# Shaping a minibinder for a DUF2922 protein

A phenylalanine, flanked by an isoleucine and an arginine, sits in a loop of the target, a DUF2922 domain-containing protein from Bacillota. The site continues across helix, strand and further loop residues. All structures and binding outcomes here come from computation, not from measurement.

Target sequence: MAEKRLEMIFKNQLGTTTKITVDDVRDNITGADVQAAMELVINKNIFRTNSGELVEIESARIVATDVTEIIA

Starting binder, 93 residues: DDEVFFDIDFDDIEFFENDDDDEIRALKRKLRRKFKEAERAIERAFRRGKGAKVRVRVKVKGMEFEAEATSEKYVRKFFAAILLLLRIFFSPQ

Co-folded model of the target and the binder:
């Protein structure tokens, strides 16, 4: 099975972006699940970064990695 | 002027070779236990130092969160939020 890494991109108070990465997310995760998680991060307003608070959802993506050995 | 740093690293915690539900359940139990231990130590730090500042860093499943807290209540919210995120990302629906 391919490993899935979730990358959540937020806008911060300085107007730049902050990425939070989650390794090995469950296979059946949905866009709604990810949106709820990102809103939780913003609404709780308890995660501080070098660039201030996370204030807005920018984007999110799943990065899947498949490795097939051709020479073994 | 007292500053306390508390580093909680779960990246080196060994996951059990069980079904996905058992692995996540074991992780949640370990996290709750570690968070309770940290909470008691943080409570002692705040009780001892007027104006104490606590820095907490948590690494788990590739996520890295860092908080700077001047109250015990904020630290509790921080840990609770991490557990909620783990539920969203890793619990079966």
């Amino acid at each position: 099975m391919a490993e899935k890494r979730l990358e959540m991109i937020f806008k911060n108070q300085l107007g730049t972006t902050t990425k939070i990465t989650v390794d090995d997310v469950r296979d059946n995760i949905t866009g709604a699940d990810v949106q709820a998680a990102m809103e939780l991060v913003i609404n709780k307003n308890i995660f501080r970064t070098n660039s201030g608070e996370l204030v807005e959802i920018e984007s999110a993506r799943i990065v899947a990695t498949d490795v097939t050995e051709i020479i073994a | 002027d007292d500053e306390v740093f508390f580093d909680i690293d779960f990246d080196d915690i060994e996951f059990f070779e069980n079904d996905d539900d058992d692995e996540i359940r074991a992780l949640k139990r370990k996290l709750r236990r570690k968070f309770k231990e940290a909470e008691r130590a943080i409570e002692r730090a705040f009780r001892r130092g007027k104006g104490a500042k606590v820095r907490v860093r948590v690494k788990v499943k590739g996520m890295e969160f860092e908080a700077e807290a001047t109250s015990e209540k904020y630290v509790r919210k921080f840990f609770a939020a991490i557990l909620l995120l783990l539920r969203i990302f890793f619990s079966p629906q």

Each design is compared with the parent sequence, the best one so far. Target residues are identified as such, and all others belong to the binder.

## Design 1

What does p.Glu37Arg + p.Ala67Thr + p.Ala81Val + p.Leu86Ala do?

Prediction: Computed binding goes up, and this becomes the parent sequence. In the second helix, Ala81 touched target Ile46, while the larger Val81 also reaches target Lys44, perhaps filling spare room. Lys77 gains a hydrogen bond to that lysine's backbone. Thr67 only grazes the target and positions 37 and 86 make no lasting contact, but no change is tested alone.

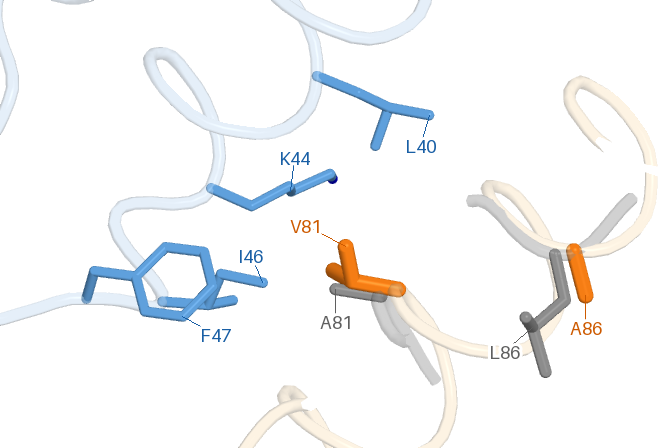
Changes p.Ala81Val + p.Leu86Ala with target Leu40, Lys44, Ile46 and Phe47; old side chains are gray, new ones orange and target residues blue. These views use one predicted model apiece and draw its polar contacts as dashes; the text counts only contacts that most of the models share.

## Design 2

How does p.Glu66Gln + p.Phe89Gln + p.Phe90Tyr fare?

Prediction: Predicted binding is sharply reduced, with no reliable placement of the binder, so the parent sequence stays. Phe89, near the second helix's end, nestled among target Leu6, Met8, Val22, Val25 and Ala37. Polar glutamine probably suits this hydrophobic pocket poorly, though the other changes may contribute.

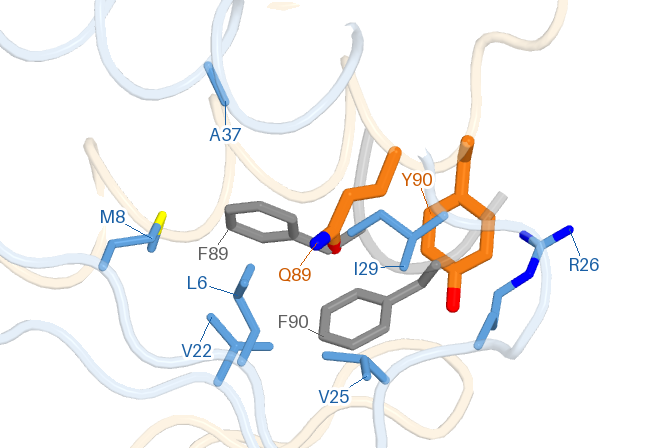
Changes p.Phe89Gln + p.Phe90Tyr with target Leu6, Met8, Val22 and Val25.

## Design 3

What follows from p.Lys77Arg + p.Phe78Tyr + p.Phe89Pro?

Prediction: The set is predicted to destabilize the complex severely and is dropped. No dependable structure emerges. Phe89 both filled the pocket and made a backbone hydrogen bond with target Arg26. Proline lacks its aromatic ring and amide hydrogen, and may distort the helix.

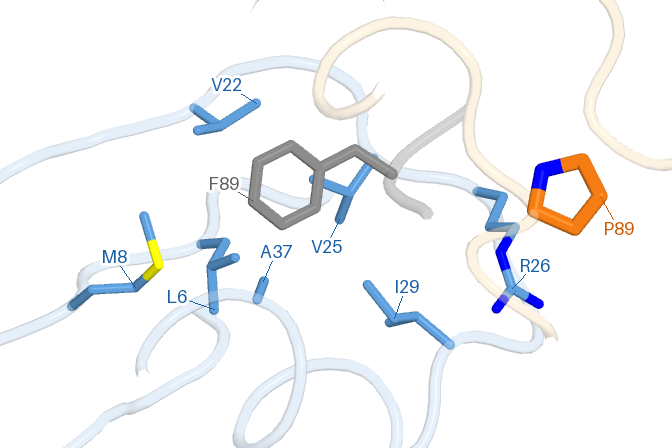
Change p.Phe89Pro, laid onto the parent's pose, with target Leu6, Met8, Val22 and Arg26.

## Design 4

What is the effect of p.Gly62Leu + p.Met63Gln + p.Val81Asn?

Prediction: Computed binding goes down steeply, and the parent sequence is kept. Leu62 loses the loop glycine's backbone bond to target Asp23, and Gln63 gives up methionine's contact with target Val22. Asn81 still meets target Lys44 and Ile46, but a polar amide is probably a poorer neighbor for isoleucine.

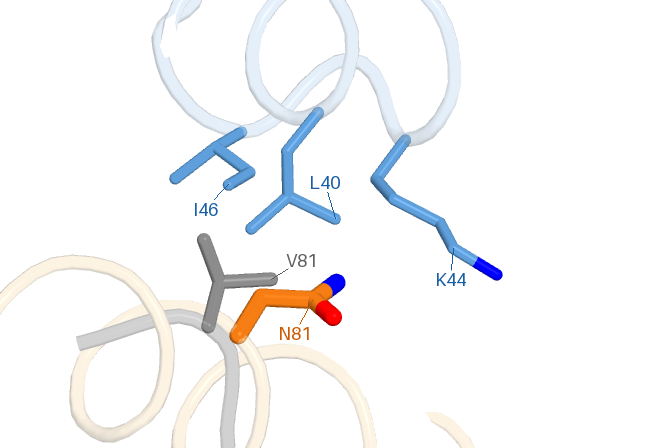
Change p.Val81Asn with target Leu40, Lys44 and Ile46.

## Design 5

How does the complex respond to p.Lys77His + p.Ile88Val + p.Gln93Leu?

Prediction: Predicted binding is reduced, so the changes are discarded. His77 loses lysine's hydrogen bond and packing with target Lys44, possibly for lack of reach. The smaller Val88 keeps target Arg26 and Asp33 but lets go of target Ala37. Leu93 drops a faint contact with target Arg26.

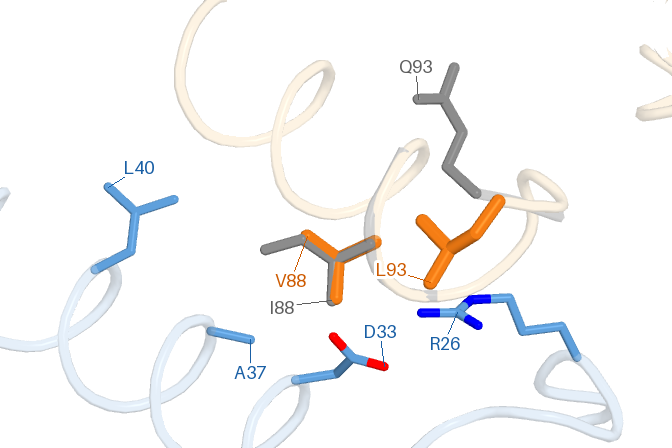
Changes p.Ile88Val + p.Gln93Leu with target Arg26, Asp33 and Ala37.

## Design 6

What happens with p.Glu66Ser + p.Thr67Tyr + p.Phe89Asn + p.Pro92Lys?

Prediction: These changes are predicted to impair binding greatly and are not kept. The binder's position becomes uncertain. Residues 66, 67 and 92 only brushed the target, so suspicion falls on small, polar asparagine replacing the pocket's phenylalanine.

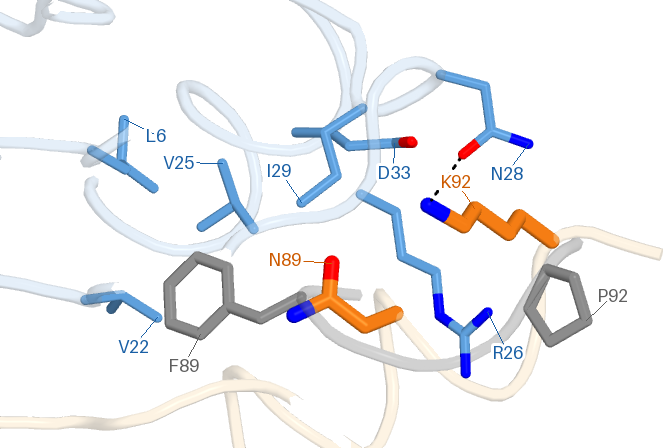
Changes p.Phe89Asn + p.Pro92Lys with target Leu6, Val22, Val25 and Arg26.

## Design 7

What does p.Lys73Ala + p.Tyr74His + p.Lys77Arg do?

Prediction: The trio is predicted to stabilize the complex and is carried forward. His74 preserves tyrosine's packing and hydrogen bond with target Ile46 and adds contact with target Arg48. Arg77 bonds to the backbone of target Asn45 as well as Lys44, which may outweigh its closeness to the like charge of target Arg48. Position 73 has no stable contact before or after.

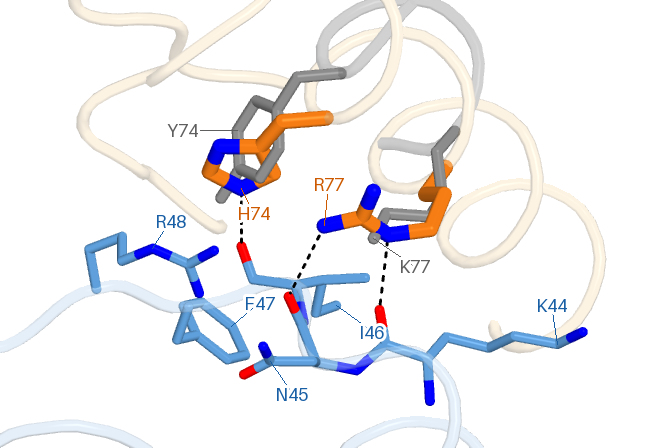
Changes p.Tyr74His + p.Lys77Arg with target Lys44, Asn45, Ile46 and Arg48.

## Design 8

How does p.Glu66Arg + p.Leu84Lys + p.Phe89Trp + p.Gln93Arg fare?

Prediction: Computed binding goes down, and the parent sequence stands. Trp89 stays at the pocket but loses target Leu6, Val25 and Ile29, suggesting that the larger ring fits less well. Lys84 still touches target Leu40, while Arg93 leaves target Arg26. A backbone bond from Arg66 to target Ile46 and a salt bridge from Glu68 to target Arg48 appear, evidently without compensating.

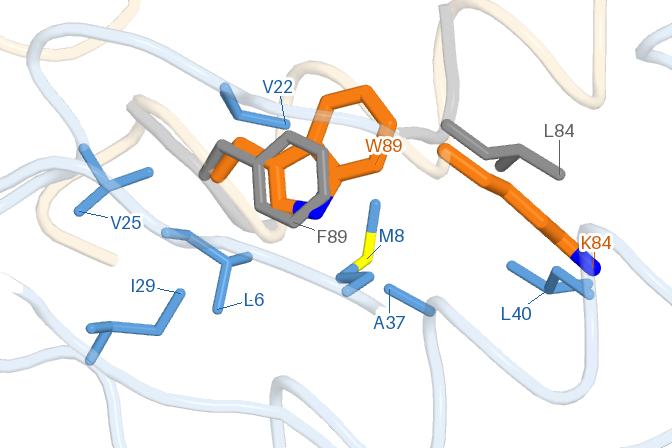
Changes p.Phe89Trp + p.Leu84Lys with target Leu6, Met8, Val22 and Leu40.

## Design 9

What comes of p.Glu66Tyr + p.Thr67Trp + p.Leu85Val?

Prediction: Predicted binding is greatly reduced, with no trustworthy arrangement of the chains, and the design is set aside. In the third strand, Thr67 bonded to the backbone of target Ile46, where tryptophan may be too bulky. Leu85 rested on target Ala37 and Leu40, which valine may not reach.

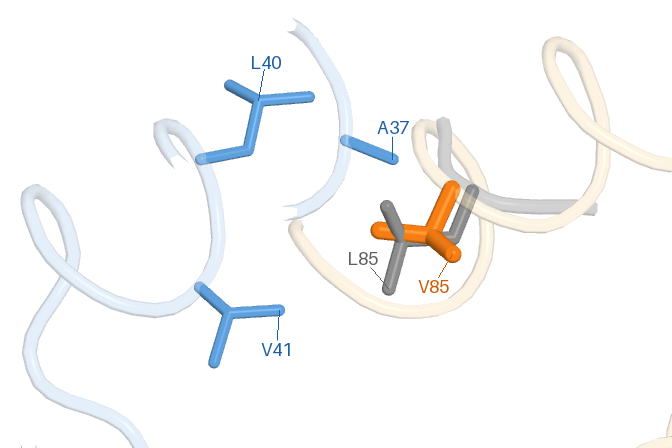
Change p.Leu85Val with target Ala37, Leu40 and Val41.

## Design 10

What is the effect of p.Met63Gln + p.Glu68Asp + p.Phe89Met?

Prediction: The combination is predicted to impair binding severely and is dropped. Its docking is unresolved. Met63 and Glu68 had only marginal contacts, so flexible methionine may be a poor stand-in for the flat ring of Phe89, despite being hydrophobic.

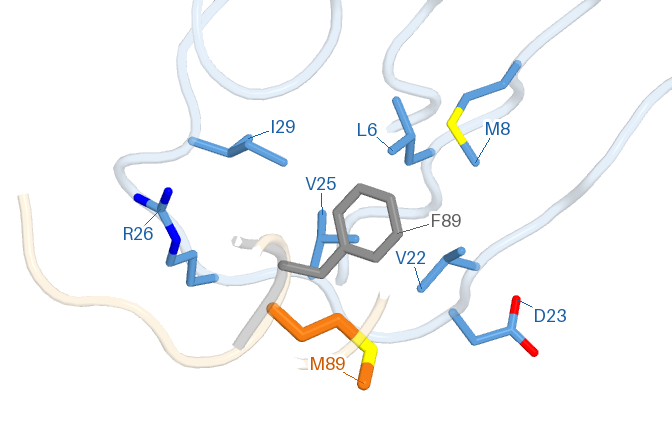
Change p.Phe89Met with target Leu6, Met8, Val22 and Val25.

## Design 11

What follows from p.Gly62Glu + p.Leu85Lys + p.Ile88Val + p.Phe89Leu?

Prediction: Computed binding goes far down, no credible pose is found, and the parent sequence remains. Lys85 puts charge where leucine met a hydrophobic patch, positions 88 and 89 shrink, and the glycine bonded to target Asp23 is replaced. Any of these could be responsible.

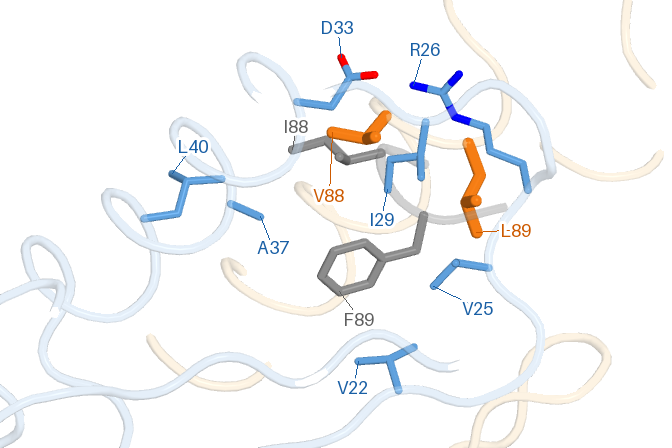
Changes p.Phe89Leu + p.Ile88Val, laid onto the parent's pose, with target Val22, Val25, Asp33 and Ala37.

## Design 12

How does the complex respond to p.Asp1Ser + p.Glu3His + p.Thr70Asp?

Prediction: Predicted binding is improved, giving a new parent sequence. The loop residue Thr70 merely lay against target Arg48, whereas negatively charged Asp70 forms a salt bridge with it. This is the likeliest cause, since positions 1 and 3 make no persistent contact.

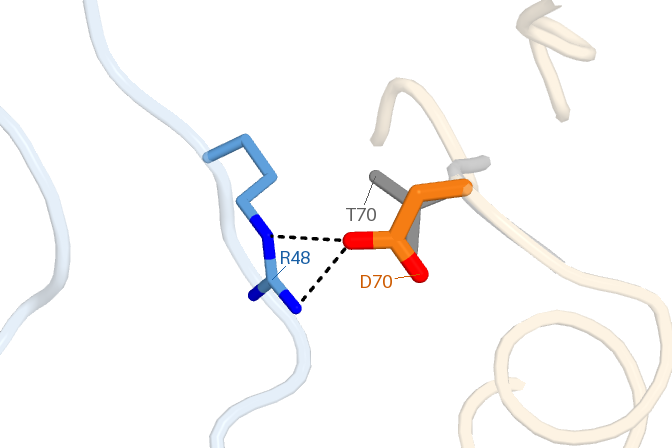
Change p.Thr70Asp with target Arg48.

## Design 13

What happens with p.Lys28Met + p.Lys30Glu + p.Ser91Ala?

Prediction: The changes are predicted to improve binding and join the parent sequence. The contacts do not explain why. Positions 28 and 30, in the first helix, do not engage the target, and Ala91 keeps serine's backbone bond to target Arg26.

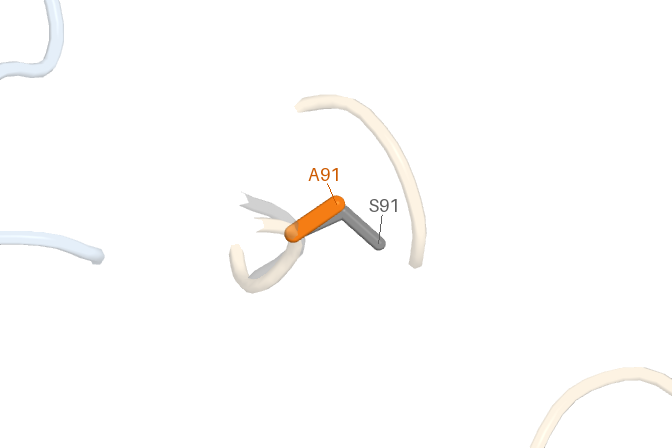
Change p.Ser91Ala, with no target residue close enough to be drawn.

## Design 14

What does p.His74Leu + p.Phe78Leu + p.Ile88Ala + p.Phe90Tyr do?

Prediction: The set is predicted to destabilize the complex strongly and is discarded. Leu74 cannot make histidine's side-chain hydrogen bond to target Ile46, though Leu78 still touches that residue. Ala88 loses target Asp33 and Ala37, and the Asp70 salt bridge disappears. These losses apparently outweigh a new bond from Tyr90 to the backbone of target Asp23.

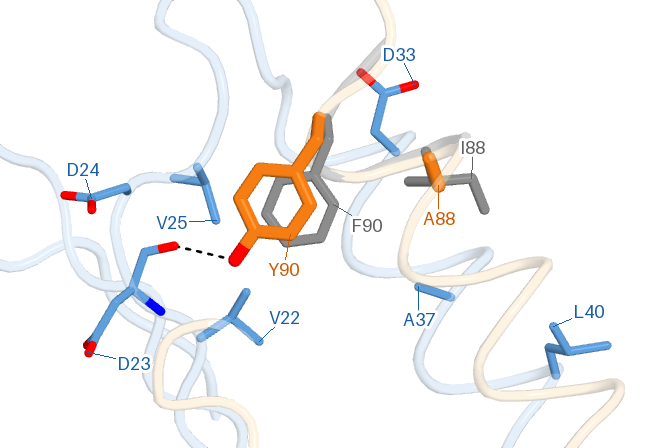
Changes p.Phe90Tyr + p.Ile88Ala with target Val22, Asp23, Asp33 and Ala37.

## Design 15

How does p.Phe65Leu + p.His74Trp + p.Val81Leu + p.Phe89Trp fare?

Prediction: Predicted binding is drastically reduced, with no reliable pose, so the parent sequence is retained. Phe65 spanned target Ile20, Val22 and Phe47, which leucine may cover less fully. The other changes enlarge side chains already touching the target and could crowd it.

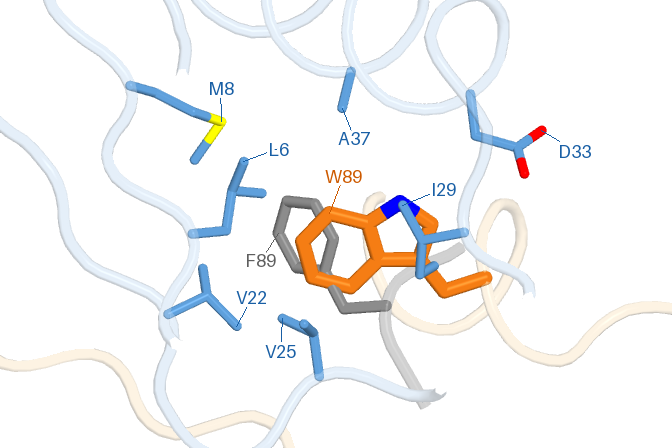
Change p.Phe89Trp with target Leu6, Met8, Val22 and Val25.

## Design 16

What comes of p.Gly62Tyr + p.Met63Val + p.Leu84Ser?

Prediction: Computed binding goes down sharply, and the changes are not adopted. Tyr62 loses the backbone bond to target Asp23, perhaps because the loop needs glycine's flexibility. Small, polar Ser84 only skims target Leu40, where leucine packed. Val63 gains packing on target Val22, but Phe65 loses target Ile20 and Val22.

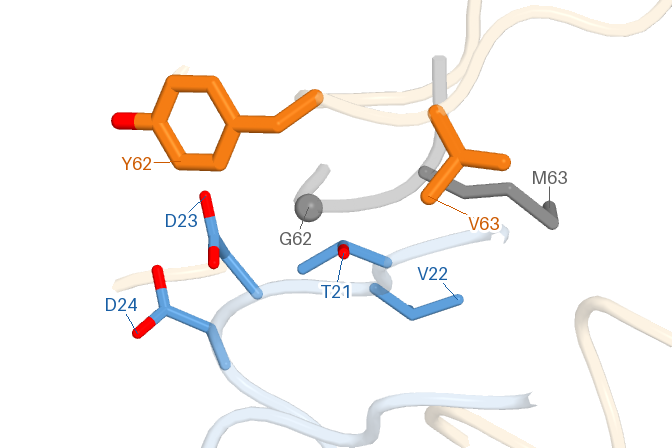
Changes p.Gly62Tyr + p.Met63Val with target Thr21, Val22, Asp23 and Asp24.

## Design 17

What is the effect of p.Phe78Tyr + p.Phe89Tyr + p.Ala91Arg?

Prediction: The design is predicted to impair binding greatly and is not kept. Its binding mode is uncertain. The tyrosines add hydroxyls where phenylalanines met target Ile46 and the hydrophobic pocket, and burying these may be costly. Arg91 could also repel target Arg26.

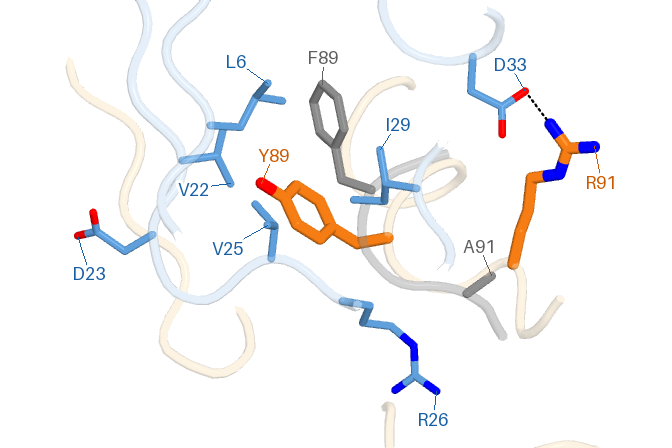
Changes p.Phe89Tyr + p.Ala91Arg with target Leu6, Val22, Val25 and Arg26.

## Which design is best overall?

Design 13, which also carries the changes from designs 1, 7 and 12. Its predicted binding is greatly improved over the start, and its interface is modelled with confidence.

Final sequence: SDHVFFDIDFDDIEFFENDDDDEIRALMRELRRKFKRAERAIERAFRRGKGAKVRVRVKVKGMEFETEADSEAHVRRFFAVILLLARIFFAPQ

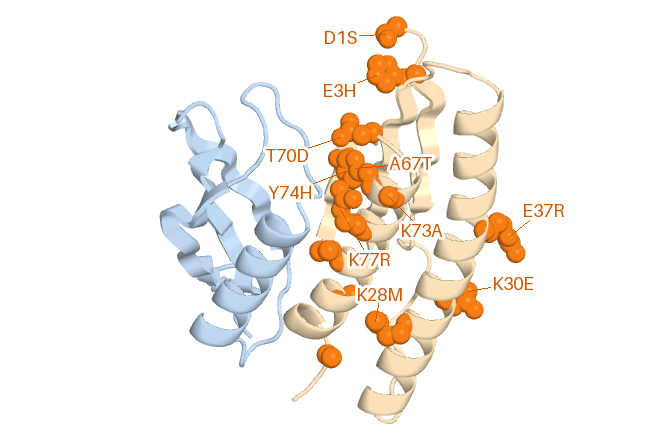
The whole final complex, with the target pale blue, the binder pale orange and side chains that differ from the start as orange spheres.

## What does this target want from a binder?

The predictions favor phenylalanine at binder position 89, in the pocket of target Leu6, Met8, Val22, Val25, Ile29 and Ala37. Every design replacing it fares worse, although each carries other changes too. They also favor hydrophobic support: Phe65 and Phe90 by target Val22, Phe78 and Val81 on target Ile46, and Leu84, Leu85 and Ile88 along the target helix.

Around this core, the favored designs pair Gly62 with the backbone of target Asp23, and the backbones of residues 88, 89 and 91 with target Arg26. Thr67, His74 and Arg77 offer hydrogen bonds to the target backbone from Lys44 to Ile46, and acidic Asp70 meets target Arg48.

The predictions argue against replacing Gly62, shortening Ile88, putting polar groups into the hydrophobic contacts, or altering the ring at position 89.